Mutations in an antibody Fv against a Tepidibacillus STAS/SEC14 domain-containing protein

The target was a STAS/SEC14 domain-containing protein from Tepidibacillus.

Target sequence: MEHPIIAYPSENRIEWSYRREDSVMLLLELIEKNLLLLQGKPFVFLVDIRLIRYILPDDKKIIFQLIHQIKSHGLVGLAYLVDFRNYIRMQTLISLNQLPFKEVVFKREDEARKYLNDLITDSLKKCIL

Starting Fv, with VH and VL each numbered sequentially: VH: EVQLVESGGGLVQPGGSLRLSCAASEITSDEYADRWVRQAPGKGLEWVSDIDSDGETDYADSVKGRFSISRDNSKNTMYLQMSDLRAEDTAVYYCARSWVENDQLKDVWGQGTTVTVSS VL: DIQMTQSPASLSASVGDRVTISCQASQDIVDYLNWYQHKPGRAPKLLIFDAVILATGVPSRFSGSGSGTHFTLTISSLQPEDIATYYCLQHLYDPPTFGGGTKVEIK

All structures and binding effects were predicted by computation, and none was measured.

(1) Mutating D to H at VH position 30, Y to M at VL position 32 and L to Y at VL position 92 was expected to lower affinity greatly relative to the starting Fv, the initial reference. VH D30 had formed a salt bridge with target R108, and VL L92 had rested against target Y54. VL Y32 had packed against target Y54 and R89 and hydrogen-bonded to R89 and the I55 backbone. The mutant could not be placed reliably, and no single mutation could be blamed.

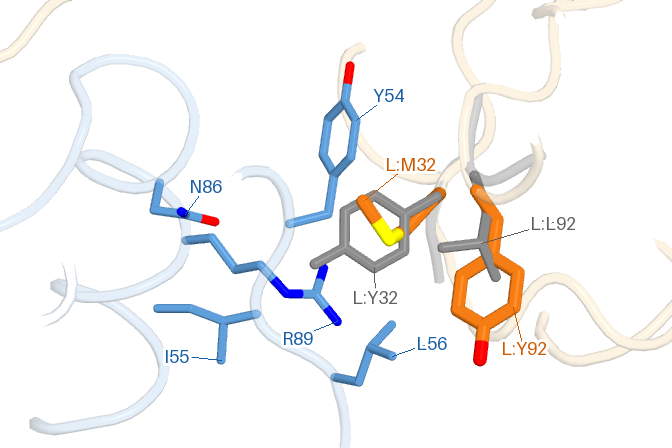
Y to M at VL position 32 and L to Y at VL position 92 near target Y54, I55 and R89, with old side chains gray, new ones orange and target residues blue. Only one of the repeated predictions is pictured each time, with dashes for its possible hydrogen bonds; only those that persist from model to model count as bonds in the text.

(2) The result for V to Y at VL position 30 was much poorer predicted binding. This CDR-L1 valine had lain against target P57. The larger ring may have been hard to accommodate among the starting neighbours, but the modelled complex was too uncertain to show this.

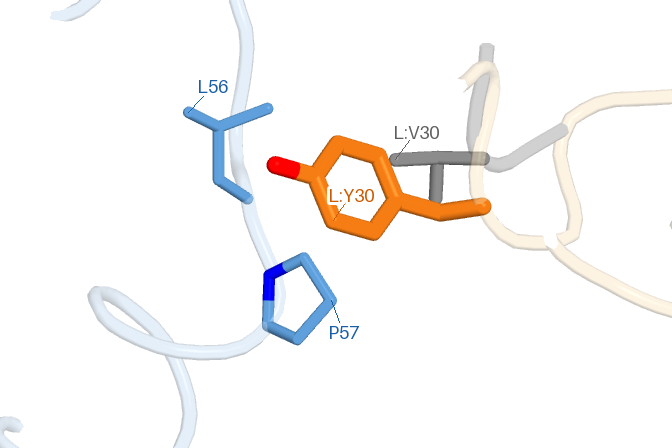
V to Y at VL position 30, with target L56 and P57.

(3) With D to E at VH position 52 and D to N at VL position 31, the Fv was predicted to bind less readily. VH E52 kept the salt bridge to target R85 and added packing against R53. Neutral VL N31 lost the salt bridge to target R89, and VL Y32 lost its hydrogen bond to that arginine while gaining contact with target I55. A weaker hold on R89 was a plausible cause, although the mutations were not separated.

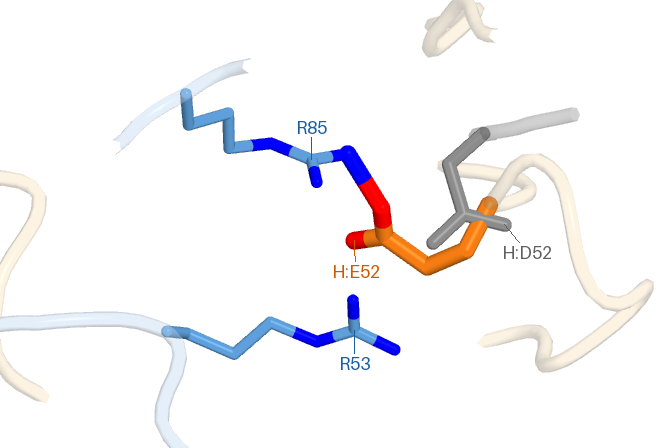
D to E at VH position 52, with target R53 and R85.

(4) Mutating V to W at VH position 100 and D to I at VL position 94 was expected to reduce affinity sharply. VH V100, in CDR-H3, had sat against target F84 and Y87 and made a backbone hydrogen bond to K107, whereas VL D94 had only grazed target Y54. Tryptophan may have been too bulky there, but no dependable complex emerged to support that inference.

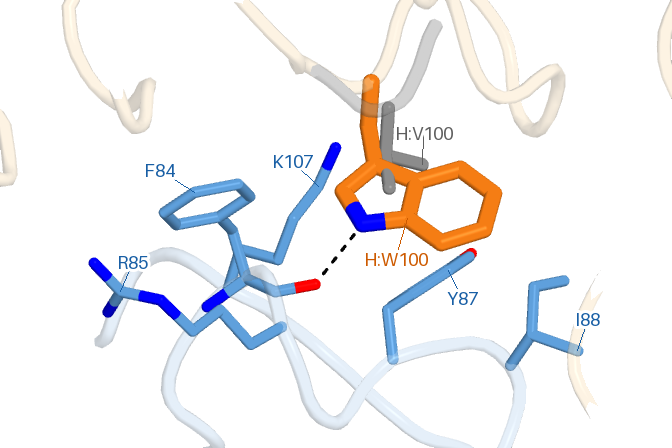
V to W at VH position 100, with target F84, Y87 and K107.

(5) For D to M at VH position 30, S to L at VH position 98 and L to V at VH position 105, the prediction was far poorer binding. Methionine could not retain the salt bridge to target R108. VH S98 and L105 had made only marginal contact with target F84 and I88, respectively. The mutant's placement was uncertain, leaving the cause unresolved.

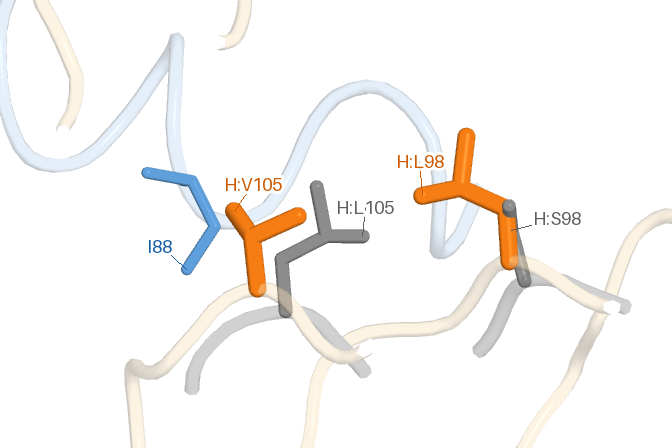
S to L at VH position 98 and L to V at VH position 105, overlaid on the reference pose, with target I88.

(6) Carrying F to R at VL position 49, the Fv was predicted to bind less readily. This framework phenylalanine had covered target I88, whereas arginine hydrogen-bonded to the backbone of target R85. The polar contact apparently did not compensate for the lost hydrophobic one, and positive charge may have been unwelcome near the target's arginines.

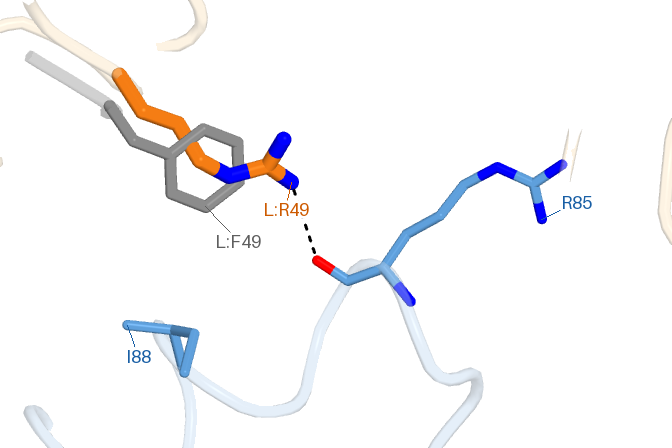
F to R at VL position 49, with target R85 and I88.

(7) Mutating Y to H at VL position 32 was expected to lower affinity greatly. No trustworthy binding mode was obtained. The smaller, more polar ring probably could not reproduce tyrosine's contacts with target Y54, I55 and R89, on which the starting Fv appeared to depend.

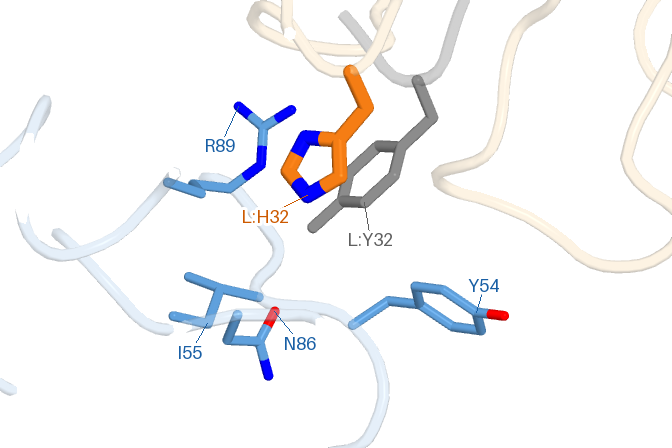
Y to H at VL position 32, with target Y54, I55 and R89.

(8) The outcome of D to E at VH position 52, Y to L at VL position 32 and D to G at VL position 94 was much poorer predicted binding. The two aspartates had paired with target R85 and brushed target Y54, respectively. Leucine lacked tyrosine's hydroxyl for bonding to target I55 and R89, which may have mattered in this background, but the new contacts could not be assigned.

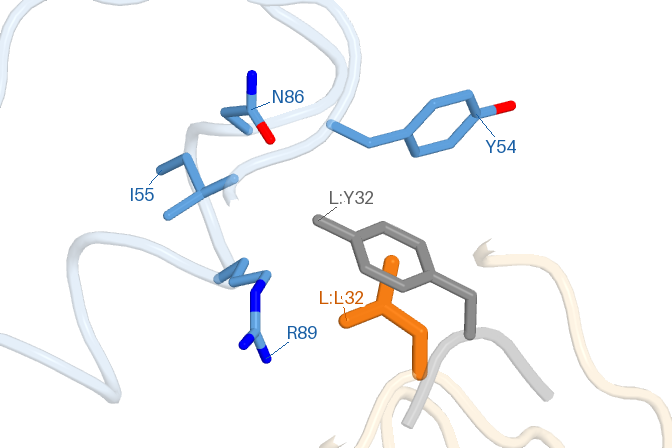
Y to L at VL position 32, with target Y54, I55 and R89.

(9) Given D to E at VH position 30 and H to L at VL position 91, the Fv was predicted to bind more readily. VH E30 lost the salt bridge to target R108 and found no stable partner, while VL L91, in CDR-L3, retained the backbone hydrogen bond to target Y54. These contacts did not explain the gain. Both mutations were carried forward in the new reference.

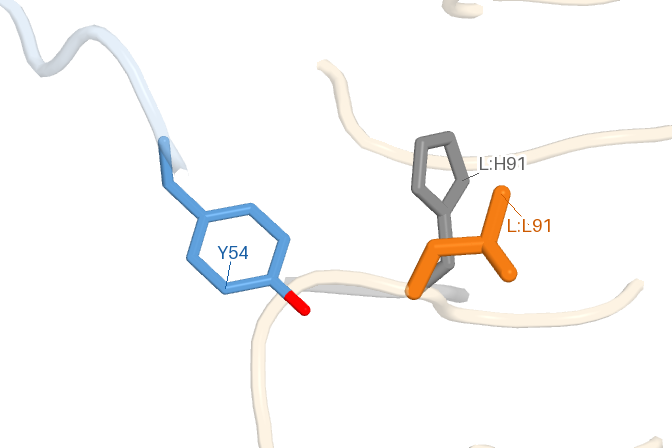
H to L at VL position 91, with target Y54.

(10) Mutating S to D at VH position 98, V to Y at VL position 30 and Y to I at VL position 32 was expected to raise affinity. VH D98 packed against target F84, which serine had scarcely reached, and VL Y30 covered target L56 as well as P57. VL I32 retained only the contact with target Y54, giving up I55 and R89, and VL L91 lost its backbone hydrogen bond. Elsewhere, VH A33 met target F84, VH D52 formed a salt bridge with target R53, and VL D50 packed against target R89. Since VL Y30 alone had been unfavorable in mutant 2, its effect evidently depended on context; perhaps the smaller residue at VL position 32 made room for it. This mutant became the reference.

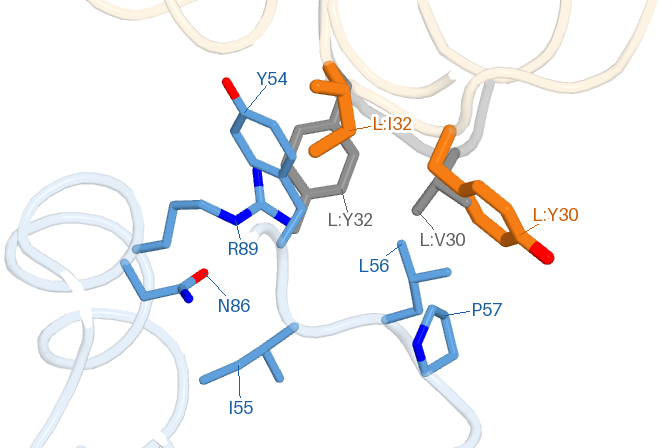
Y to I at VL position 32 and V to Y at VL position 30, with target Y54, L56, P57 and R89.

(11) The result for L to Y at VL position 91 was poorer predicted binding. Both side chains lay against target Y54, but with tyrosine the salt bridge from VH D52 to target R53 disappeared, as did packing of VH D98 against target F84 and VL D50 against target R89. The larger ring may have shifted the Fv on the target.

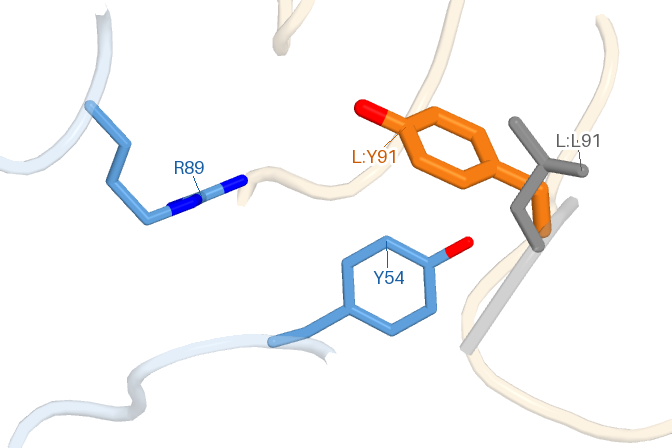
L to Y at VL position 91, with target Y54 and R89.

(12) With I to V at VL position 32, the Fv was predicted to bind about as before. Both β-branched side chains contacted target Y54, suggesting that isoleucine's extra carbon contributed little. The reference kept isoleucine.

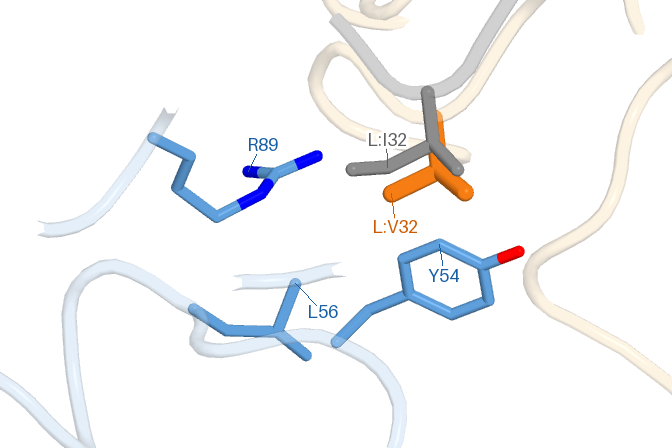
I to V at VL position 32, with target Y54, L56 and R89.

(13) Mutating E to S at VH position 56 was expected to raise affinity. Neither residue at this CDR-H2 position made a persistent contact with the target. VH E31 lost its packing against target F84, and VH D52 came close to the similarly charged target D83, so the contacts offered no explanation for the gain. The mutation was retained in the reference.

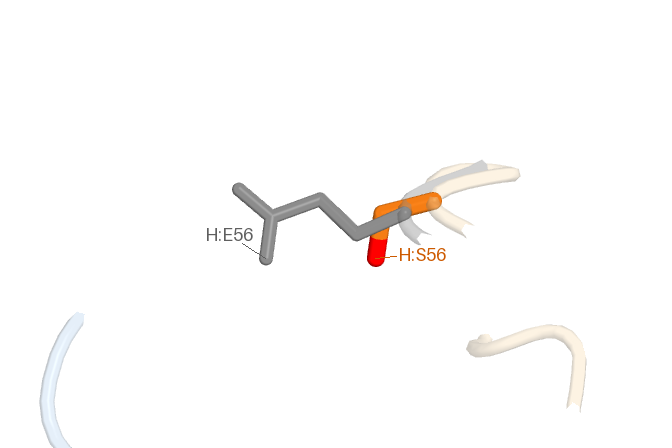
E to S at VH position 56, with no target residue near enough to be drawn.

(14) For A to V at VH position 33 and W to M at VH position 99, the prediction was poorer binding. VH position 33 still packed against target F84, and VH position 99 still only skimmed it. VH E31 regained contact with F84 but approached the acidic target D83, while VH D52 moved clear of D83 and lost its salt bridge to target R53. That lost pair may have contributed, though neither mutation was tested alone.

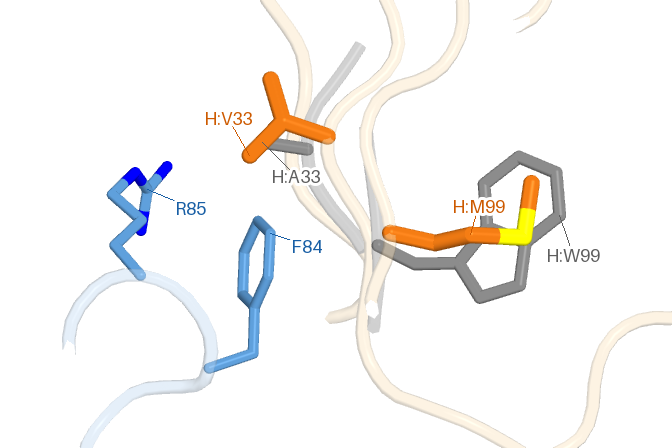
A to V at VH position 33 and W to M at VH position 99, with target F84 and R85.

The best design was mutant 13, which was predicted to bind far better than the starting Fv and had a confidently modelled interface. Its new residues were VH E30, S56 and D98 and VL Y30, I32 and L91.

Final sequence: VH: EVQLVESGGGLVQPGGSLRLSCAASEITSEEYADRWVRQAPGKGLEWVSDIDSDGSTDYADSVKGRFSISRDNSKNTMYLQMSDLRAEDTAVYYCARDWVENDQLKDVWGQGTTVTVSS VL: DIQMTQSPASLSASVGDRVTISCQASQDIYDILNWYQHKPGRAPKLLIFDAVILATGVPSRFSGSGSGTHFTLTISSLQPEDIATYYCLQLLYDPPTFGGGTKVEIK

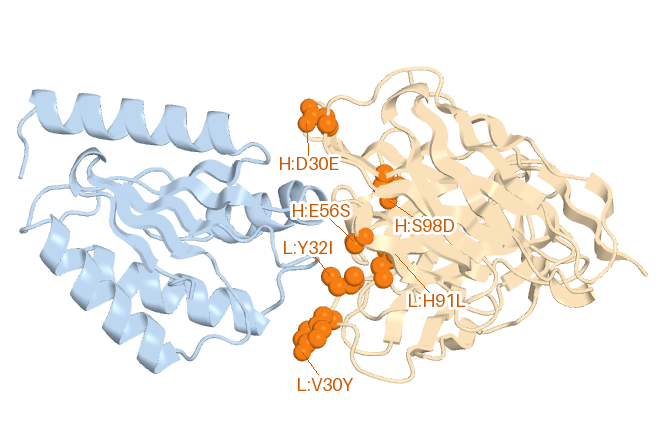
The final complex, with the target pale blue, the Fv pale orange and side chains differing from the start as orange spheres.

Overall, the predictions favored packing against two hydrophobic patches, with acidic residues meeting the surrounding positive charges. On the first patch, VH A33, D98 and V100 contacted target F84, VH V100 and D103 engaged target Y87, and VL F49 covered target I88. On the second, VL L91 and isoleucine or valine at VL position 32 met target Y54, VL L92 met target L56, and VL Y30 spanned target L56 and P57. Salt bridges joined VH D52 to target R53 and R85, VL D94 to target R53, VL D31 and D50 to target R89 and, in the final model, VH E30 to target K107.

The predictions disfavored arginine at VL position 49, histidine at VL position 32 and tyrosine at VL position 91. Tryptophan at VH position 100 and loss of the charge at VL position 31 were also suspect, but were seen only in combined mutants. Tyrosine at VL position 30 was favored only alongside other mutations, including a smaller residue at VL position 32, suggesting that these two positions were best chosen together.